# Editing a minibinder against Funneliformis chorismate mutase

Target, chorismate mutase from Funneliformis: MNFISGNPEECISLPKLRDTLIRLEDTIIFALIERAQYSVNKNIYEPGMYKYEQSKGFDGSFLEYFLSEVEKVHGDDQNYGSAATRDVECLQALSQRIHYGKFVAEAKFRDPELQHKYIEYIKNRDVEAIETLLTNKKVEDALLRRLRRKALIYGQDITEHGGINLDNLQTTQHLKIKVDVVVELYEKWVIPLTKQVEVEYLLIRLDNEKKK

Starting binder: GSKELIPAIIHQSILFTAYLFKHFNLSRRTRRRILKEFDELIKTLLKYKKAGASEEKILEKADEFLKKIKKILEEN

Predicted complex (target, then binder):
């Protein structure tokens, strides 16, 4: 899926970048929660029935992993259209977040302390050095902790069952989605794939300067 | 043939429904009504696939679905 268009060099605003990343994160969590309300409904995945569009490694293996971990009702609840619609919404939200990596890459490239290193590594096509420069484990860990807290809060089922036991807010029996699965999807899929998009953007970034 | 037509209709209906949800400001009630009709469409088309229903019958059901969605959107 091609989810974000536009030239990152022309569109970067740091407040807008932060706000967009927050909105995309929330969109993903809510989309996953909505899908988790339906059974796996494997009949809709028969060959030739439904074909997932992909961007950057999102395919049936990702969705199969997610569905295997978040099934609310085992097997088949016959809500095939509902489940398939939520699948597409999940894949679109995930792809939008990952493709936004080009804007993140441009913002990192503009760091005056590091820009000369990026330029050197790009000219040498040193992918490993670029990945190292892009990586901030403290920021990634903080992201995962925030994500866990959001999933716990957003996953509360206060509207369906007459209330939450306020004395035990951490019980998973009342959650609409398994919090660990949301965190693992980010750690295993979203963060690494976003970094791959950042690297790909940077590898051609200087070619755009030559065209100016 | 009906074996190719039903999957194509299902696929296009999934994309259509997701498009509506993404690009229109639809109430929760409207979204639930649309998904209910979509669930019924797919259940019927799967029965038609097993029964070897004619292309005419399959297209008629798809047209009924689209008319129901149009009516729901007009009431939104």
């Amino acid at each position: 899926m091609n989810f974000i268009s536009g030239n990152p060099e022309e569109c970067i605003s740091l407040p807008k970048l932060r706000d967009t990343l927050i909105r995309l994160e929330d969109t993903i969590i809510f989309a996953l929660i909505e899908r988790a309300q339906y059974s796996v409904n494997k009949n809709i995945y028969e060959p030739g029935m439904y074909k997932y569009e992909q961007s950057k490694g999102f395919d049936g293996s990702f969705l199969e992993y997610f569905l295997s971990e978040v099934e609310k009702v085992h097997g088949d609840d016959q809500n095939y259209g509902s489940a398939a619609t939520r699948d597409v919404e999940c894949l679109q939200a995930l792809s939008q977040r990952i493709h936004y990596g080009k804007f993140v890459a441009e913002a990192k490239f503009r760091d005056p302390e590091l820009q000369h290193k990026y330029i050197e590594y790009i000219k040498n096509r040193d992918v490993e050095a670029i990945e190292t420069l892009l990586t901030n484990k403290k920021v990634e860990d903080a992201l995962l902790r925030r994500l866990r807290r959001k999933a716990l809060i957003y996953g509360q089922d206060i509207t369906e069952h007459g209330g939450i036991n306020l004395d035990n807010l951490q019980t998973t029996q009342h959650l609409k989605i398994k919090v660990d699965v949301v965190v693992e999807l980010y750690e295993k899929w979203v963060i690494p794939l976003t970094k791959q998009v950042e690297v790909e953007y940077l590898l051609i970034r200087l070619d755009n300067e030559k065209k100016k | 043939g009906s074996k190719e037509l039903i999957p194509a209709i299902i696929h296009q209906s999934i994309l259509f429904t997701a498009y509506l949800f993404k690009h229109f400001n639809l109430s929760r009630r409207t979204r639930r009504r649309i998904l209910k009709e979509f669930d019924e469409l797919i259940k019927t088309l799967l029965k038609y696939k097993k029964a070897g229903a004619s292309e005419e019958k399959i297209l008629e059901k798809a047209d009924e679905f689209l008319k129901k969605i149009k009516k729901i959107l007009e009431e939104n």

Binding was never measured, and every structure and outcome described here is a computed prediction.

## Round 1: P7E and L35V

With P7E and L35V applied to the starting binder, predicted binding was greatly reduced. In the binder's first helix, Pro7 had rested against target Gly48 and Met49, while Leu35 in the second helix had met target Ser82 and Thr85. The edits put a charge at one contact and shortened the other. The variant could not be placed reliably, leaving the cause open, and the starting design remained the running best.

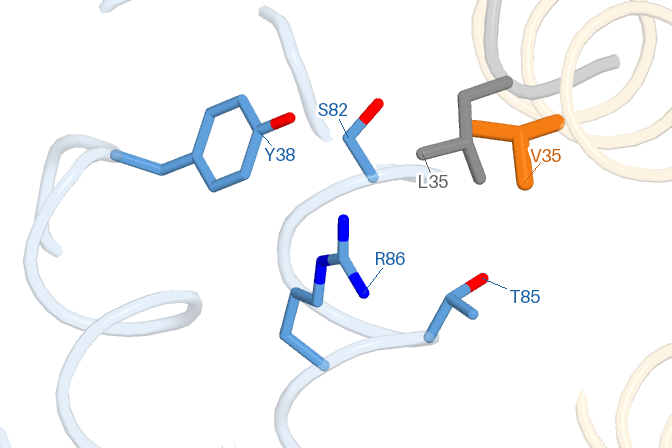
L35V beside target Tyr38, Ser82, Thr85 and Arg86, with the old side chain gray, the new one orange and target residues blue. Only one of the repeated predictions is pictured each time, with dashes for its possible hydrogen bonds; the text follows the consensus of the predictions, so the two can differ.

## Round 2: P7Y and I42V

P7Y and I42V, when compared with the running best, produced tighter predicted binding. Binder Tyr7 kept the proline's contacts and also reached target Glu46, and binder His11 gained contact with target Lys51. In the second helix, Val42 met target Tyr80 just as isoleucine had. Tyrosine offers a broad surface and, unlike proline, a backbone NH for helical hydrogen bonding. Either might have helped, although the edits were not separated. Both were carried forward.

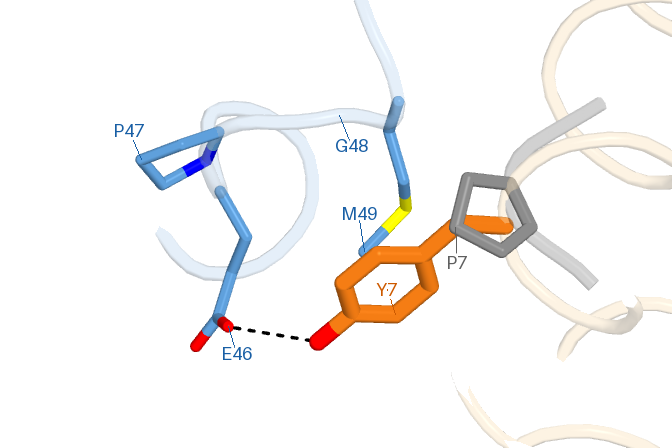
P7Y beside target Glu46, Pro47, Gly48 and Met49.

## Round 3: L35P and D39H

The model indicated that L35P and D39H severely weakened the interface, and it found no dependable placement for the variant. Binder Asp39 had touched target Asn79 and hydrogen-bonded to Ser82 and the backbone of Gly81 and Ser82. A small carboxylate suits exposed backbone NH groups, and histidine is a poor mimic of it. Proline at position 35 could also have distorted the second helix. The pair was discarded.

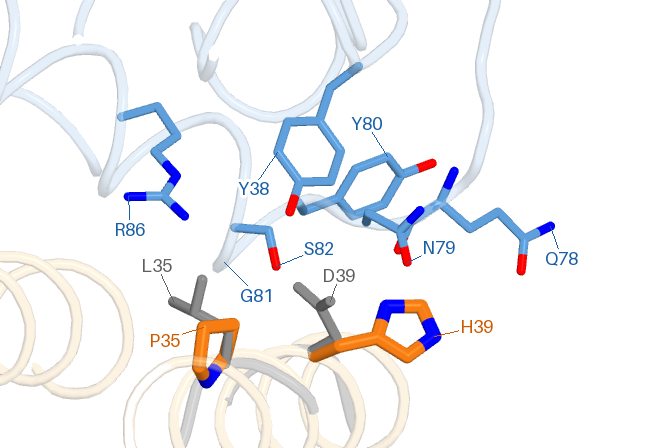
D39H and L35P laid onto the earlier design's pose, near target Tyr38, Asn79, Gly81 and Ser82.

## Round 4: A18R and K49E

A18R and K49E appeared highly detrimental to predicted binding and were not kept. Binder Ala18, in the first helix, had sat against target Val88. Arg18 instead touched target Thr85, formed a salt bridge with Glu89 and hydrogen-bonded to Gln92. Meanwhile, binder Ile14 moved from target Tyr50 toward Val88, and binder Thr17 lost target Thr85. Position 49 had no lasting target contact in either form. The bulky arginine may have disturbed a close fit, showing that new polar bonds need not mean a better design.

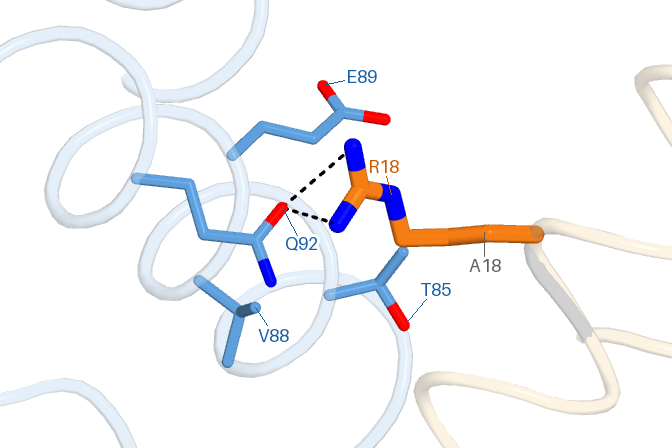
A18R near target Thr85, Val88, Glu89 and Gln92, with the old binder laid onto the new pose.

## Round 5: F21A and K43D

In the F21A and K43D variant, the binder's predicted hold on the target was much weaker, and no reliable complex emerged. Binder Phe21, in the first helix, had covered target Thr85 and Glu89, while Lys43 in the second had touched target Gln78. Alanine removed the aromatic surface, and aspartate reversed a charge near the binder's own Asp39. Either could have been costly, and neither was retained.

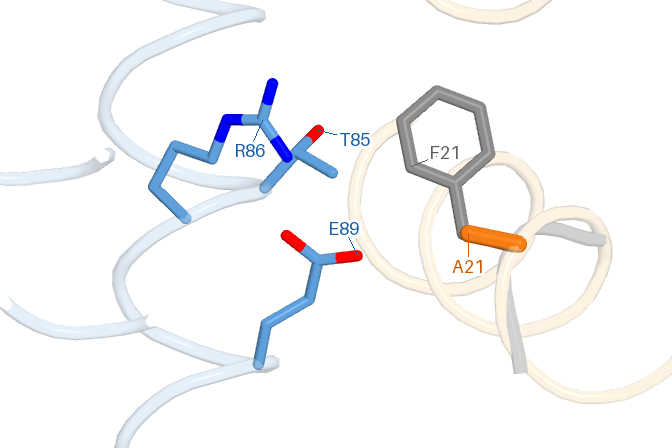
F21A laid onto the earlier design's pose, beside target Thr85, Arg86 and Glu89.

## Round 6: A8E and I14S

With A8E and I14S, both in the first helix, predicted binding improved. Binder position 8 made no persistent target contact before or after. Ile14 had touched target Tyr50 and Ala84, whereas Ser14 touched only Ala84.

Elsewhere, binder Lys3 gained a salt bridge with target Glu46, and binder Tyr7 gained contact with target Ile44 and a hydrogen bond to the backbone of Asn43. The binder gave up its Tyr7, Ile10 and His11 contacts with target Gly48, Met49 and Lys51, respectively. A smaller residue 14 may have let the helix settle differently, though Glu8 could have contributed. This variant became the running best.

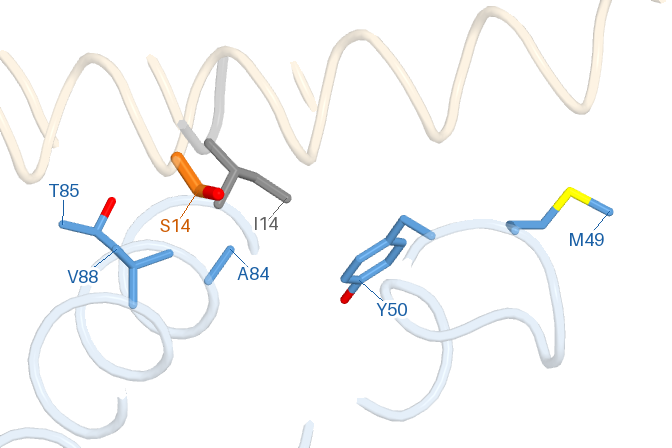
I14S among target Met49, Tyr50, Ala84, Thr85 and Val88.

## Round 7: K3R and S14N

With K3R and S14N applied, binding was predicted to be reduced. Binder Arg3 kept the positive charge but not the salt bridge to target Glu46. Asn14 still touched target Ala84, while binder Tyr7 lost its links to target Asn43 and Ile44. The larger asparagine may have unsettled the first helix, but its effect could not be separated from that of arginine. Both edits were dropped.

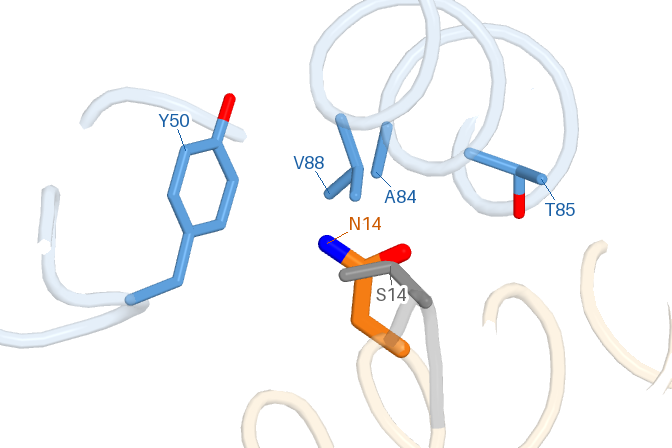
S14N beside target Tyr50, Ala84, Thr85 and Val88.

## Round 8: K3I and L35V

K3I and L35V, compared with the running best, gave looser predicted binding and were set aside. Uncharged binder Ile3 could not form a salt bridge with target Glu46, and Val35 only grazed target Ser82 and Thr85. Binder Tyr7 gained target Tyr45 but lost Met49 and the Asn43 hydrogen bond. Valine is shorter than leucine and less suited to helices, so it plausibly contributed to the decline.

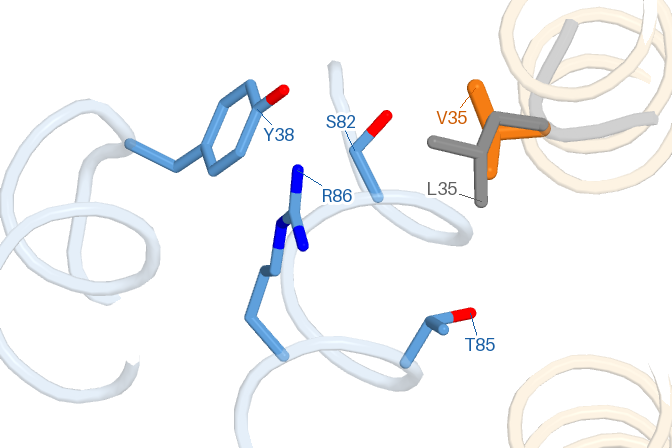
L35V near target Tyr38, Ser82, Thr85 and Arg86.

## Round 9: H11Y and Q12E

According to the model, H11Y and Q12E left the interface about as strong as before. Binder His11 had lain against target Tyr50, and Tyr11 met the neighboring Lys51 instead. Position 12 had no consistent target contact as glutamine or glutamate. This stretch of the first helix seemed to tolerate an exchange of rings and an added charge, but the running best stayed unchanged.

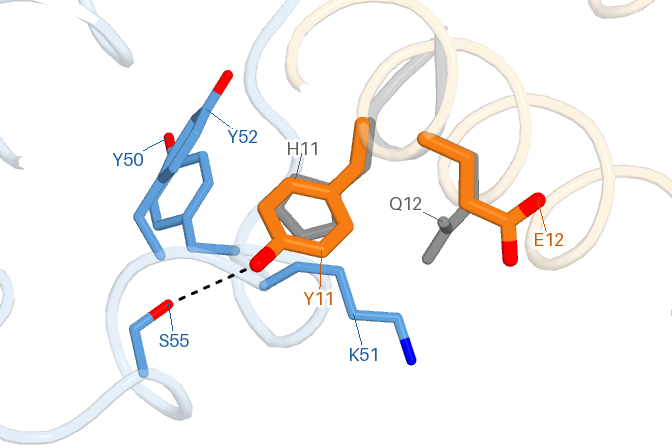
H11Y and Q12E near target Tyr50, Lys51, Tyr52 and Ser55.

## Round 10: K22T and D39S

K22T and D39S appeared very harmful to predicted binding, and the binder shifted on the target. Binder Asp39 had been hydrogen-bonded to target Ser82 and the backbone of Tyr80, Gly81 and Ser82, whereas Ser39 merely touched Gly81. Binder Lys22 had skimmed target Gln92 and Gln96, while Thr22 met Ile4, Ser95 and Gln96 and made a backbone hydrogen bond with Ile4. Binder Lys3 and Tyr7 lost their polar bonds to the target. Short, neutral serine probably could not anchor the second helix as aspartate had. The variant was rejected.

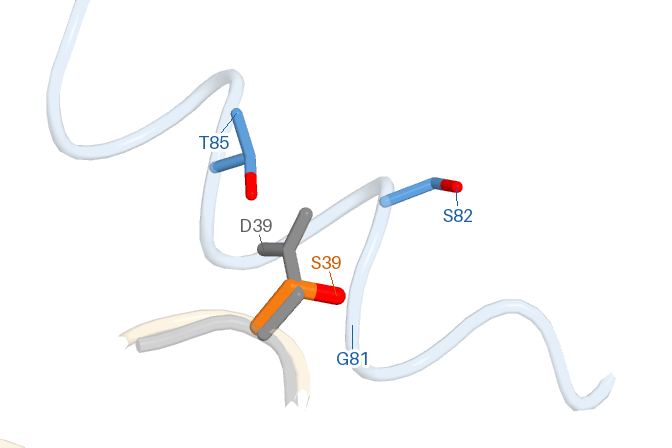
D39S near target Gly81, Ser82 and Thr85, with the old binder laid onto the new pose.

## Round 11: F21Y and K22L

In the F21Y and K22L variant, the modelled hold on the target was far weaker. Binder Phe21 had rested on target Thr85, but Tyr21 only brushed Arg86 and Glu89. Leu22 lost the lysine's faint contacts with target Gln92 and Gln96. The added hydroxyl may have been hard to accommodate, although these modest contact changes did not explain so large a drop. Neither edit was kept.

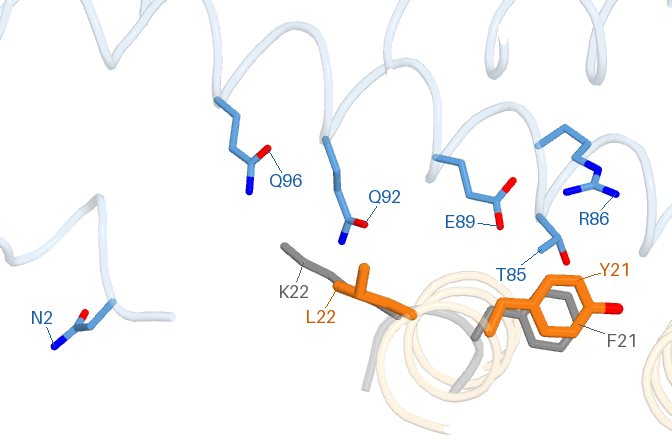
F21Y and K22L near target Thr85, Arg86, Glu89, Gln92 and Gln96.

## Round 12: D39E and L46F

With D39E and L46F, predicted binding weakened sharply, and the binder's position became uncertain. Glutamate preserved the charge of binder Asp39, but its extra methylene may have carried the carboxylate past the target backbone at Tyr80 to Ser82. Farther along the second helix, Leu46 had fitted against target Asn43 and Tyr80, where phenylalanine might have been too bulky. The running best stood.

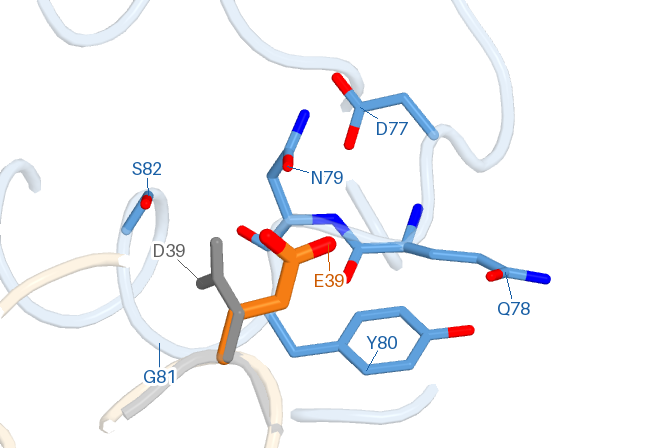
D39E laid onto the earlier design's pose, beside target Asn79, Tyr80, Gly81 and Ser82.

## Round 13: K22T and F38S

With K22T and F38S applied, predicted binding was roughly maintained. Binder Thr22 had no stable target contact, and Ser38, in the second helix, still touched target Gly81 despite losing the ring. Binder Val42 also reached Gly81, while Phe21 lost target Thr85. The tolerance of K22T here pointed to D39S as the likelier cause of the loss in round 10. These edits were not carried forward.

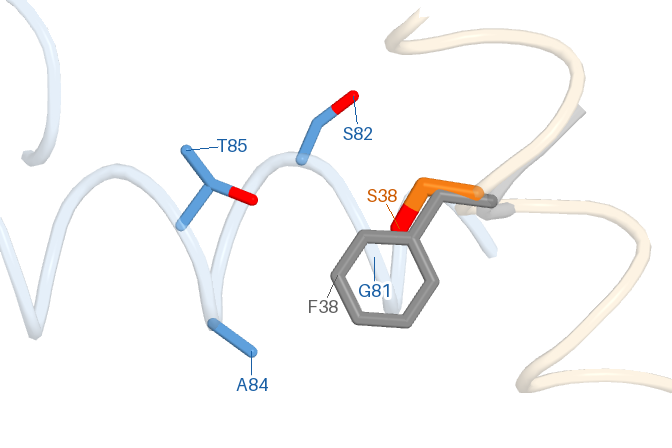
F38S beside target Gly81, Ser82, Ala84 and Thr85.

## Round 14: F21E and D39M

F21E and D39M, set against the running best, produced far looser predicted binding, with no trustworthy arrangement of the complex. Binder Glu21 put a negative charge where a ring had met target Thr85, near the acidic Glu89. Met39 had no carboxylate to accept hydrogen bonds from the target backbone around Gly81. Either mismatch might have sufficed, and both edits were dropped.

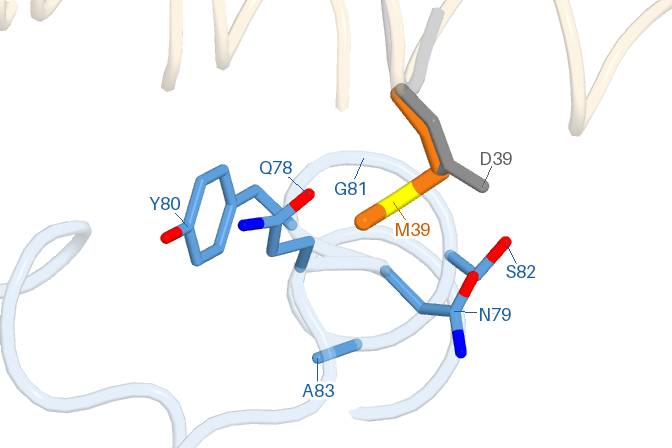
D39M laid onto the earlier design's pose, near target Asn79, Tyr80, Gly81 and Ser82.

## Round 15: E4T and L35V

The model suggested that E4T and L35V weakened the interface, so neither was retained. Binder Glu4, early in the first helix, had touched target Met49, whereas Thr4 only grazed Glu46. Val35 kept target Ser82 but lost Thr85. Binder Lys3 lost its salt bridge, and Tyr7 rearranged as in round 8. L35V had now accompanied a decline with three different partners, suggesting that leucine's reach mattered.

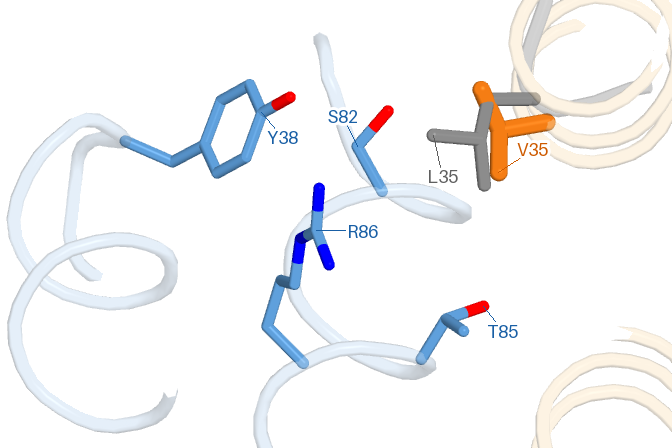
L35V next to target Tyr38, Ser82, Thr85 and Arg86.

## Round 16: D39E and K43H

D39E and K43H appeared strongly detrimental to predicted binding, and the variant found no convincing placement. Binder Lys43 had lain along target Gln78 and Tyr80, which the shorter histidine might have fitted differently. However, glutamate at binder position 39 had now fared badly with two different partners, implying that charge alone could not replace aspartate's geometry. The pair was discarded.

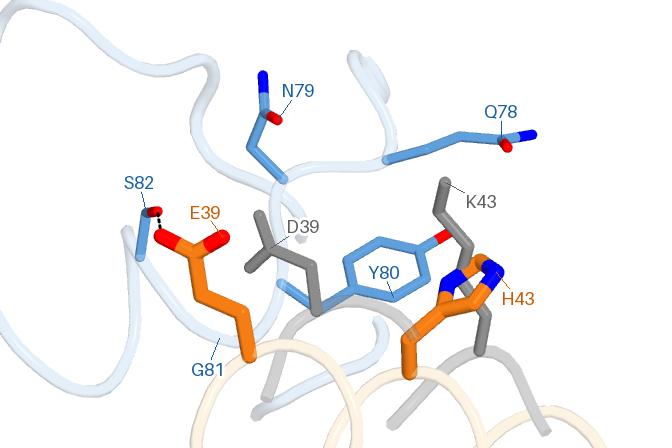
D39E and K43H laid beside target Gln78, Asn79, Tyr80, Gly81 and Ser82.

## Round 17: Y7L and D39Y

In the Y7L and D39Y variant, the predicted hold was much weaker, and the complex could not be modelled with confidence. Binder Tyr7 had touched target Ile44, Glu46 and Met49 and bonded to the Asn43 backbone, and leucine lacked both its ring and its hydroxyl. Tyr39 put a large neutral ring where the compact carboxylate had bound. Given the earlier results at position 39, the cost of Y7L could not be judged. Neither edit was kept.

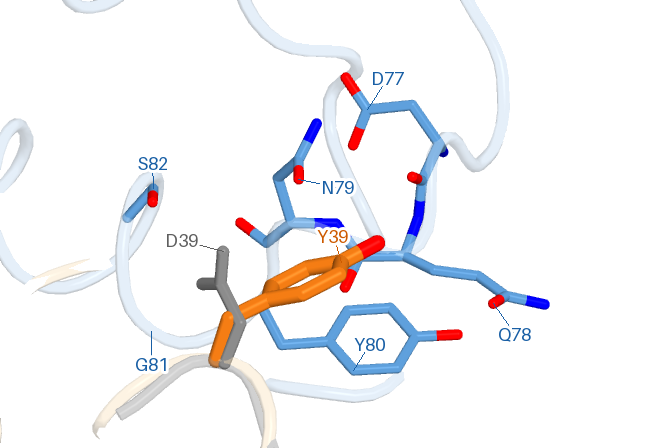
D39Y laid onto the earlier design's pose, beside target Gln78, Asn79, Tyr80, Gly81 and Ser82.

## Round 18: E4M and K43G

With E4M and K43G, predicted binding held about steady, and the running best was retained. Binder Met4 gave up target Met49 for a slight touch on Glu46, while Gly43 lost target Gln78 and scarcely reached Tyr80. Binder Lys3 lost its salt bridge, and Tyr7 traded target Met49 and the Asn43 hydrogen bond for Tyr45. These contacts thus seemed dispensable, making their loss a doubtful explanation for the declines in rounds 7, 8 and 15.

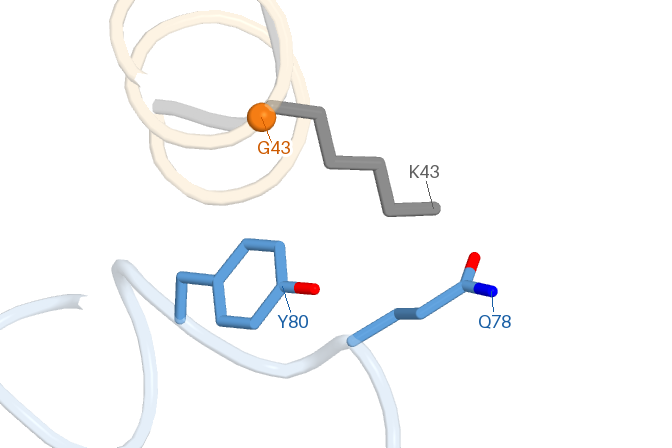
K43G beside target Gln78 and Tyr80.

## The final design

The overall best came from round 6 and carried P7Y, A8E, I14S and I42V. It was predicted to bind far better than the start, with a confidently modelled interface.

Final binder: GSKELIYEIIHQSSLFTAYLFKHFNLSRRTRRRILKEFDELVKTLLKYKKAGASEEKILEKADEFLKKIKKILEEN

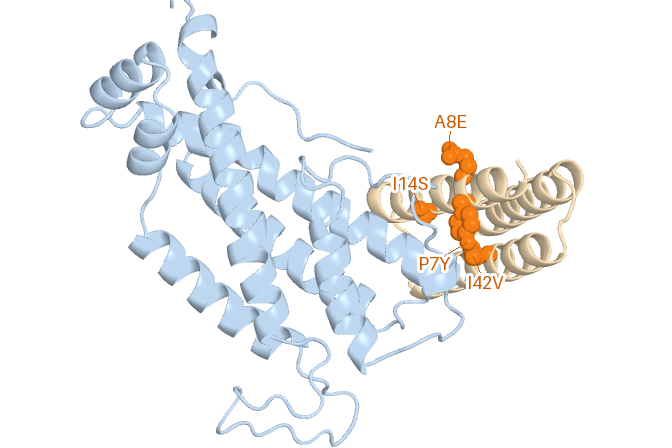
The final complex, with the target pale blue, the binder pale orange and side chains that differ from the start shown as orange spheres.

## What this target wants from a binder

The predictions most consistently favored aspartate at binder position 39, hydrogen-bonded to target Ser82 and the backbone from Tyr80 to Ser82. Every variant that replaced it fared far worse, whether with histidine, serine, glutamate, methionine or tyrosine, though each carried a second edit. Around this anchor, the favored design had leucine at 35 against target Ser82 and Thr85, and aliphatic residues at 42 and 46 against target Tyr80.

Along the first helix, the predictions favored tyrosine at 7 near target Ile44 to Met49, small residues at 14 and 18 facing target Ala84 and Val88, and phenylalanine at 21 by target Thr85. These preferences were also inferred from paired edits. Binder positions 4, 11, 12, 22, 38 and 43 each tolerated at least one substitution.

The changes to avoid, by these predictions, were replacing binder Asp39 or Phe21, putting valine or proline at 35, and adding bulk at 18, even when it brought a new salt bridge.